Reshaping a nanobody against a bacterial CBS domain protein

The target was a CBS domain-containing membrane protein from Bacteroidota, possibly just one domain of it, and the binder was a 122-residue nanobody.

Target sequence: MEKRRYIPAKEIMDTNVVMVDGMATAAEAVRLLKERKVDALIVEKRHEFDAYGIVVMQDLLEAVIIAGRNPAEVNLFEIMSKPLITVSSTLDIKYVAKLMVDVGIKQVPVEEGGKYLGIISIRSLVLNSDRFTT

Starting nanobody: QVQLQESGGGLVQAGGSLRLSCAASGSISRIDRMGWYRQAPGKEREFVATILADGSTFYADSVKGRFTISRDNAKNTVYLQMNSLKPEDTAVYYCAVRALLPGGGGGSRSYWGQGTQVTVSS

Predicted complex (target, then binder):
């Protein structure tokens, strides 16, 4: 009864993955976050051998509100994190949670076969925590 | 805490070159990106260049082809090589670093240097 249930990342991820061009503005990013009801945007590669990036709510908070910059003049490439840190779709959510804490990230995309299937957040992990124990 | 030490500013003739340096010190677990911003008198601070953790670089259109950003990860130092300088490049240049500190619960944060003056004479 004390053994924890194995729960792969793909069972709890949010499949609403939103991609955006790095040349997009912070204004466009805010609109996308609102319209698509997501808290993070995956930033597209510039070319085949590039890495993806990510923009989260804190990046926009710092650039627009704290720094007071015009959101139409801020490009996502200047505020994003890159490379994108991901987890395998089959990784147990215990180790997903440990990775997120160790790396200091609050959202992590779920990857399988080179494709992003979804995103896991600290919120979703905590709010589903009753499903992880017996 | 994180301390940023900028150096390399000064006075230079148009067409000349300067190399700025910014060393980050203190208790740092990880640096996520380093970059440069500038502010001319009476103007808003503007983006110049950034280098991300994977080595990707991005530049403002006004400096593309003339400026090169680079970093030395062993020294936690970012550089800005500025070539073909123009009087319009005259500004205070600020180093910006996004870093995760030990204990990491609040995530990465941005830190700013005090600025170094670059003056380009005609």

The site on the target included a loop running from Met80 to Pro83, the helical residues Phe77 to Ile79 just before it, and the acidic pair Asp59 and Glu62. Residues are numbered sequentially along each chain, not by an antibody scheme. All structures and outcomes here were computed, and none was tested in the lab.

The first mutant, Ser110Lys in CDR3, was a far poorer predicted binder than the start. The serine had hydrogen-bonded to the target's Glu62. Lysine might seem a natural partner for that acid, but the mutant could not be placed reliably on the target, leaving the reason unclear.

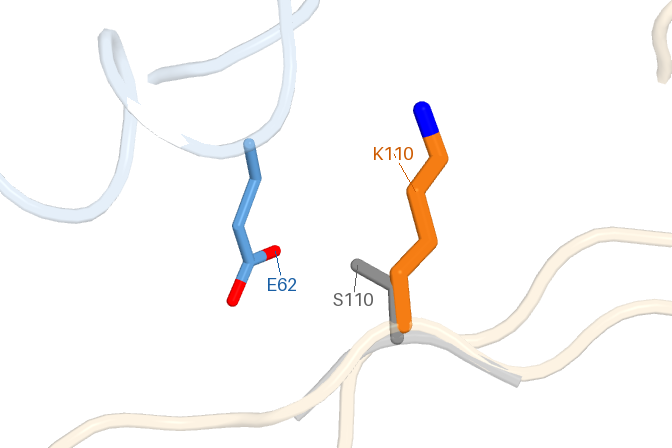
Ser110Lys overlaid on the earlier pose near Glu62, with the old side chain in gray, the new one in orange and target residues in blue. Throughout, dashed lines are the polar contacts of just the one model drawn; the discussion ignores those that don't recur across predictions.

Asp54Gln/Ser56Asp, in CDR2, was expected to reduce affinity sharply. Both original residues had hydrogen-bonded to the target's Lys82, Asp54 through its backbone. No trustworthy complex emerged, so moving the negative charge along the loop offered no evident help, even though Asp54 had sat near the target's like-charged Asp50.

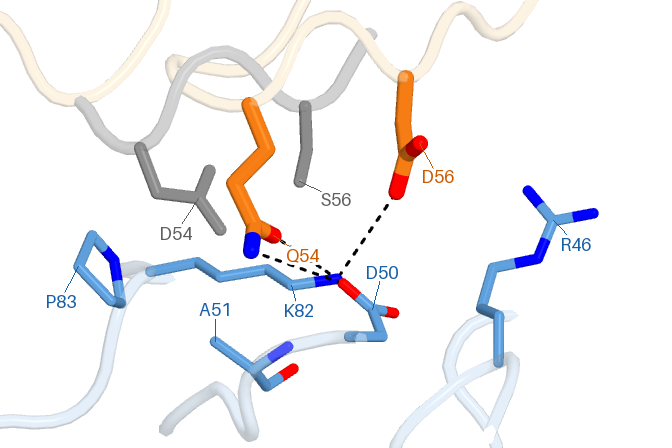
Asp54Gln/Ser56Asp with the target's Arg46, Asp50, Lys82 and Pro83.

With Arg33Pro/Asp54Glu, predicted binding was greatly reduced, and the binding mode became uncertain. Arg33, in CDR1, had hydrogen-bonded to the target backbone at Glu78, Ile79 and Met80. Proline cannot donate such bonds, a plausible cause, although the longer acid at 54 may have contributed.

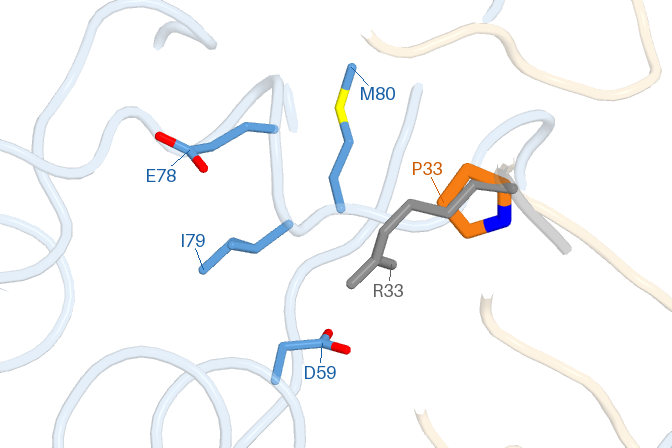
Arg33Pro overlaid on the earlier pose, with the target's Asp59, Glu78, Ile79 and Met80.

Ser56Tyr/Arg98Ile was predicted to be strongly deleterious and gave no dependable structure. Arg98, in CDR3, had formed salt bridges with the target's Asp59 and Glu62, which isoleucine cannot make. Tyrosine also put a bulky ring where a small serine had met the target's Lys82. Either could have been responsible.

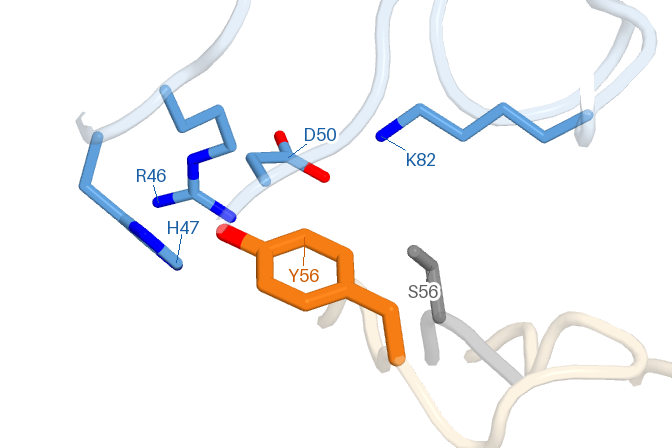
Ser56Tyr with the target's Arg46, His47, Asp50 and Lys82.

Ser108Tyr, in CDR3, was a better predicted binder and became the best design so far. Like serine, the tyrosine hydrogen-bonded through its backbone to the target's Gln58. Elsewhere, the nanobody's Asp32 gained a hydrogen bond to Ser81, its Arg30 lost one to Val103, and its Glu44 no longer sat near the like-charged Glu73. The benefit may have come from this resettling of the interface.

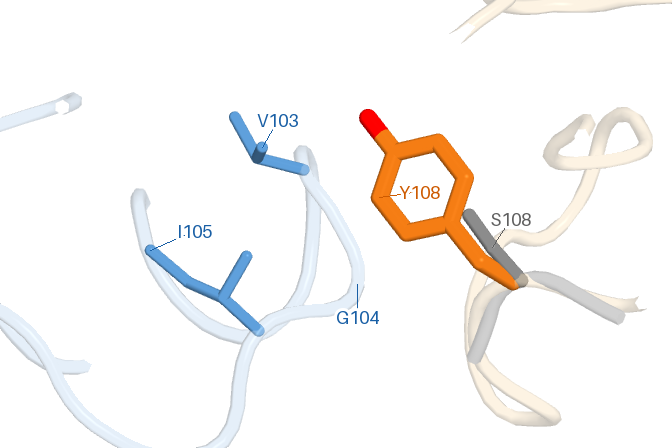
Ser108Tyr with the target's Val103, Gly104 and Ile105.

On that background, Phe58Trp in CDR2 was predicted to impair binding severely. The phenylalanine had rested against the target's Arg46, Phe77 and Met80. No convincing complex was found with tryptophan, whose double ring may be too large for that space.

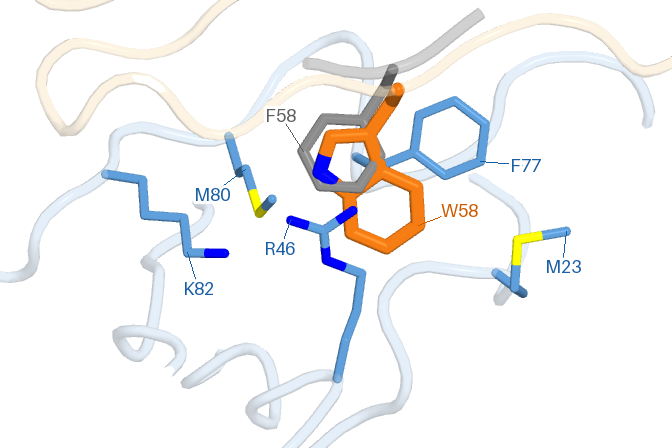
Phe58Trp with the target's Met23, Arg46, Phe77, Met80 and Lys82.

Predicted binding also fell steeply with Arg30Gln/Leu100Asp, which had no reliable placement. Arg30, in CDR1, had only grazed the target's Ile85 and Val103, while Leu100, in CDR3, lay against Gly104. Putting a charge at that nonpolar contact may have been costly, but the two changes were not separated.

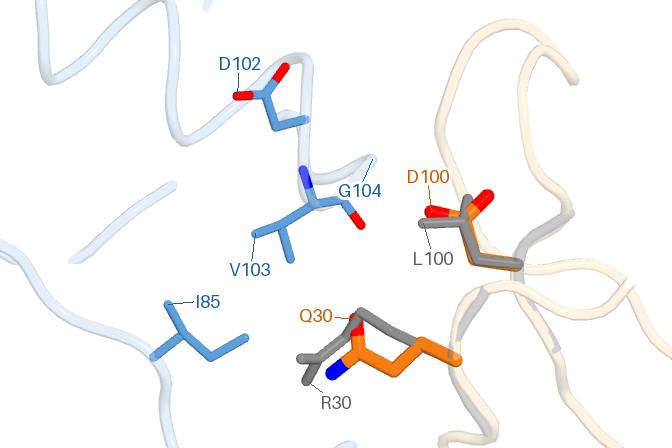
Arg30Gln/Leu100Asp overlaid on the earlier pose, with the target's Ile85, Asp102, Val103 and Gly104.

Ser56Met/Gly107Asp was a much poorer predicted binder, again without a credible complex. Methionine removed a hydroxyl at a position that now hydrogen-bonded to the target's Arg46 and Lys82. Gly107 had made no lasting contact, though replacing it could have restricted the shape of CDR3.

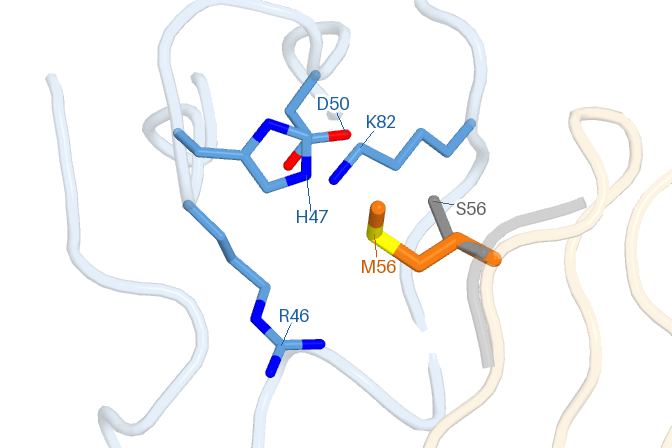
Ser56Met with the target's Arg46, His47, Asp50 and Lys82.

Arg30Lys/Phe58His was expected to reduce affinity greatly, and its position on the target was unresolved. Lysine kept the charge of a peripheral residue, so suspicion fell more on histidine, a smaller, more polar ring facing the target's Phe77 and Met80.

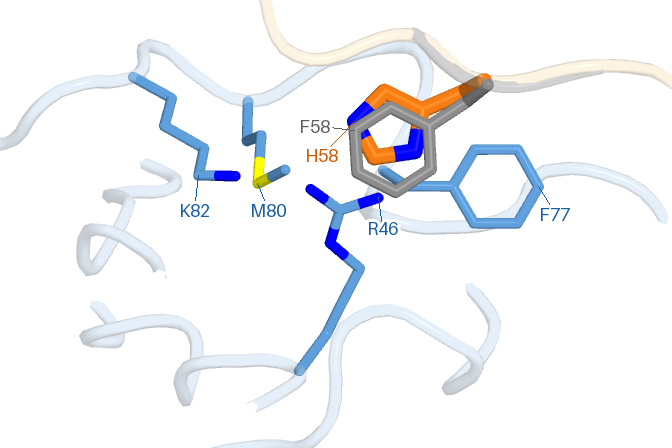
Phe58His overlaid on the earlier pose, with the target's Arg46, Phe77, Met80 and Lys82.

Arg30Phe/Phe58Tyr was predicted to impair binding. Tyr58 kept the old ring's packing and added hydrogen bonds to the target's Arg46 and Lys82, but Phe30 found no stable contact. The nanobody's Arg98 gave up its salt bridge with Glu62 and bonded to the stretch from Ile79 to Ser81. Its Asp54 also lost a salt bridge with Lys82, and its Ser56 a hydrogen bond to Arg46.

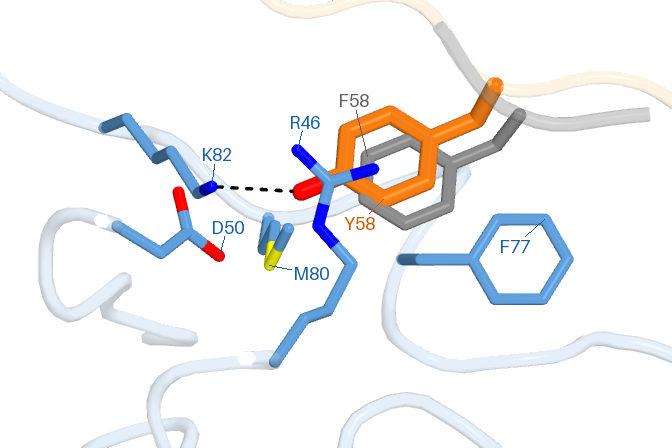
Phe58Tyr, in the mutant with Arg30Phe, beside the target's Arg46, Asp50, Phe77, Met80 and Lys82.

Phe58Tyr/Ser110Leu was predicted to improve binding, and both changes were carried forward. Tyr58 made the same contacts as in the previous mutant, with the same losses at Asp54 and Ser56, while the neighboring Thr57 gained a backbone hydrogen bond to the target's Arg46. Leu110 only brushed Glu62, as the serine by then had. The contrast suggested that Phe30 had hurt, Leu110 had helped, or both; tyrosine was never tested alone.

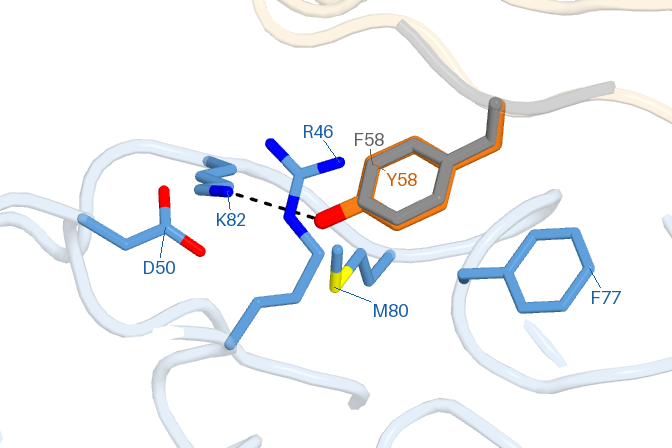
Phe58Tyr, in the mutant with Ser110Leu, beside the target's Arg46, Asp50, Phe77, Met80 and Lys82.

Against this new baseline, Tyr58Glu was predicted to be highly deleterious and yielded no reliable complex. Glutamate could in principle pair with the target's Arg46 or Lys82, but it gave up the ring that covered Phe77 and Met80. That packing appeared to matter more than complementary charge.

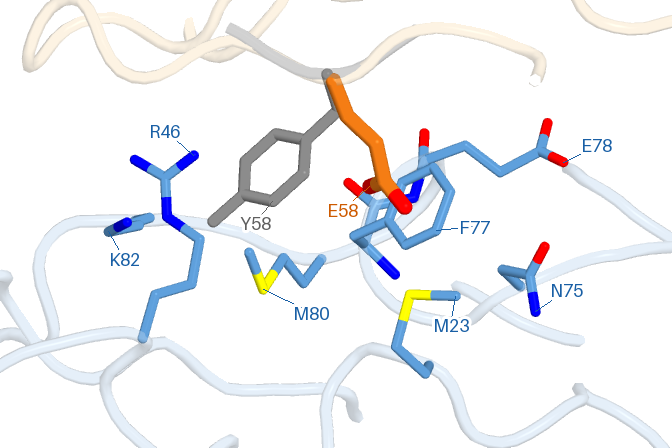
Tyr58Glu overlaid on the earlier pose, with the target's Arg46, Phe77, Glu78, Met80 and Lys82.

Ser56Thr/Gly106Ser left predicted binding greatly reduced. Threonine still lay against the target's Lys82 but lost serine's hydrogen bond to it, and the nanobody's Thr57 and Tyr58 both lost their bonds to Arg46. A new bond from Arg98 to the target's Ser81 apparently did not compensate. The extra methyl may have disturbed CDR2, although an indirect effect from position 106, which made no persistent contact either way, remained possible.

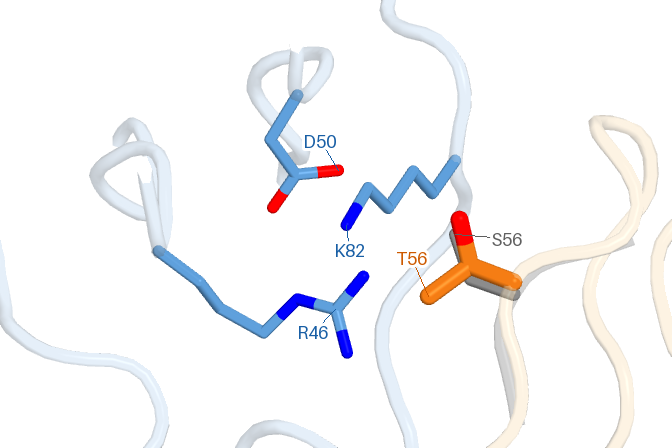
Ser56Thr with the target's Arg46, Asp50 and Lys82.

Leu52Trp/Tyr58Ile, both in CDR2, made a far poorer predicted binder. Trp52 kept leucine's contacts with the target's Met80 and Lys82, reached Phe77 and hydrogen-bonded to the Met80 backbone. However, Ile58 lost tyrosine's hydrogen bonds and its contact with Met80, and the nanobody's Ala53 and Asp54 lost their backbone pairing with Lys82. Those losses seemed to outweigh the gains here and elsewhere.

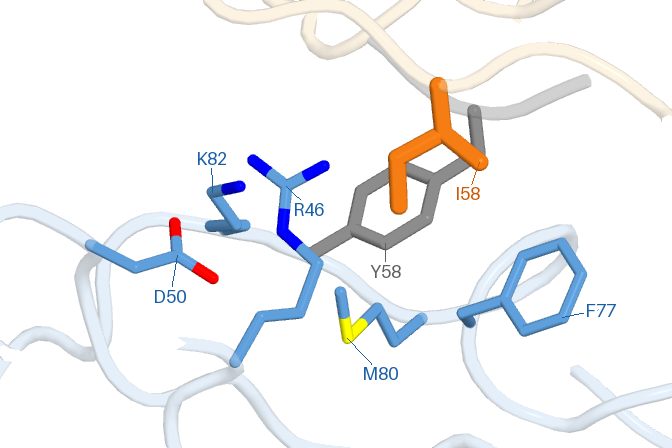
Tyr58Ile with the target's Arg46, Asp50, Phe77, Met80 and Lys82.

Leu52Gln/Arg98Lys was expected to enhance affinity, and both changes were kept. Where leucine had only packed, glutamine hydrogen-bonded to the target backbone at Met80 and Lys82. Lys98 retained the salt bridge with Asp59 and bonded to Ser81, leaving Glu62 to the nanobody's Arg109 and the backbone of Leu110. Arg33 gained a salt bridge with Asp59, although it, Asp54 and Tyr58 each lost a hydrogen bond. Better pairing of polar groups may explain the gain, which could not be assigned to either change alone.

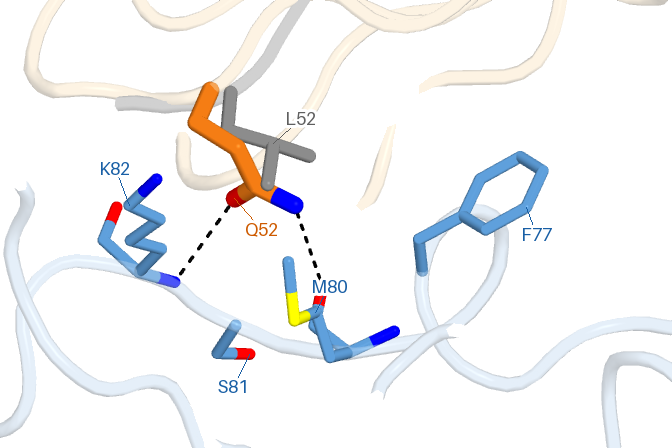
Leu52Gln with the target's Phe77, Met80, Ser81 and Lys82.

That mutant was the best overall. It carried Leu52Gln/Phe58Tyr/Arg98Lys/Ser108Tyr/Ser110Leu and was a far better predicted binder than the start, with a confidently modelled interface.

Final nanobody: QVQLQESGGGLVQAGGSLRLSCAASGSISRIDRMGWYRQAPGKEREFVATIQADGSTYYADSVKGRFTISRDNAKNTVYLQMNSLKPEDTAVYYCAVKALLPGGGGGYRLYWGQGTQVTVSS

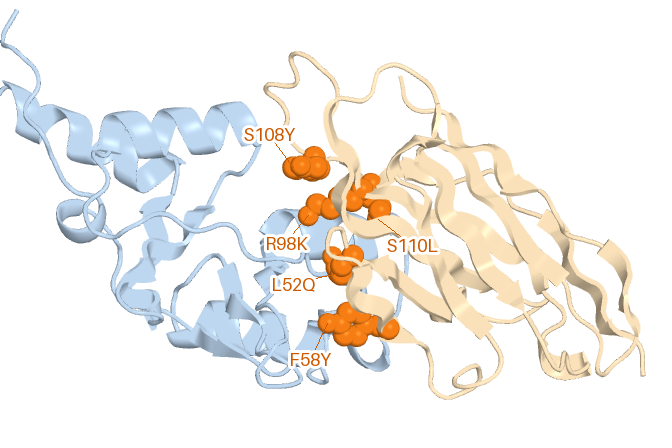
The final complex, with the target in pale blue, the nanobody in pale orange and side chains that differ from the start as orange spheres.

For this target, the predictions favor a binder that hydrogen-bonds along the stretch from Ile79 to Lys82, here through Asp32, Arg33, Gln52, the Ala53 backbone and a small Ser56. They favor tyrosine or phenylalanine at binder position 58, against the target's Arg46, Phe77 and Met80, with the framework's Phe47 also meeting Phe77. Positive side chains at 33, 98 and 109 suit the target's Asp59 and Glu62, while Leu100 and Tyr108 cover its Gly104 and Leu110 lies against Glu62 and Ala63.

They disfavor tryptophan or glutamate at 58 and lysine at 110, each tried alone. On the weaker evidence of paired changes, they also argue against replacing Ser56 or the CDR3 glycines at 106 and 107, putting histidine or isoleucine at 58, adding an acid at 100, or removing the positive charge at 33 or 98.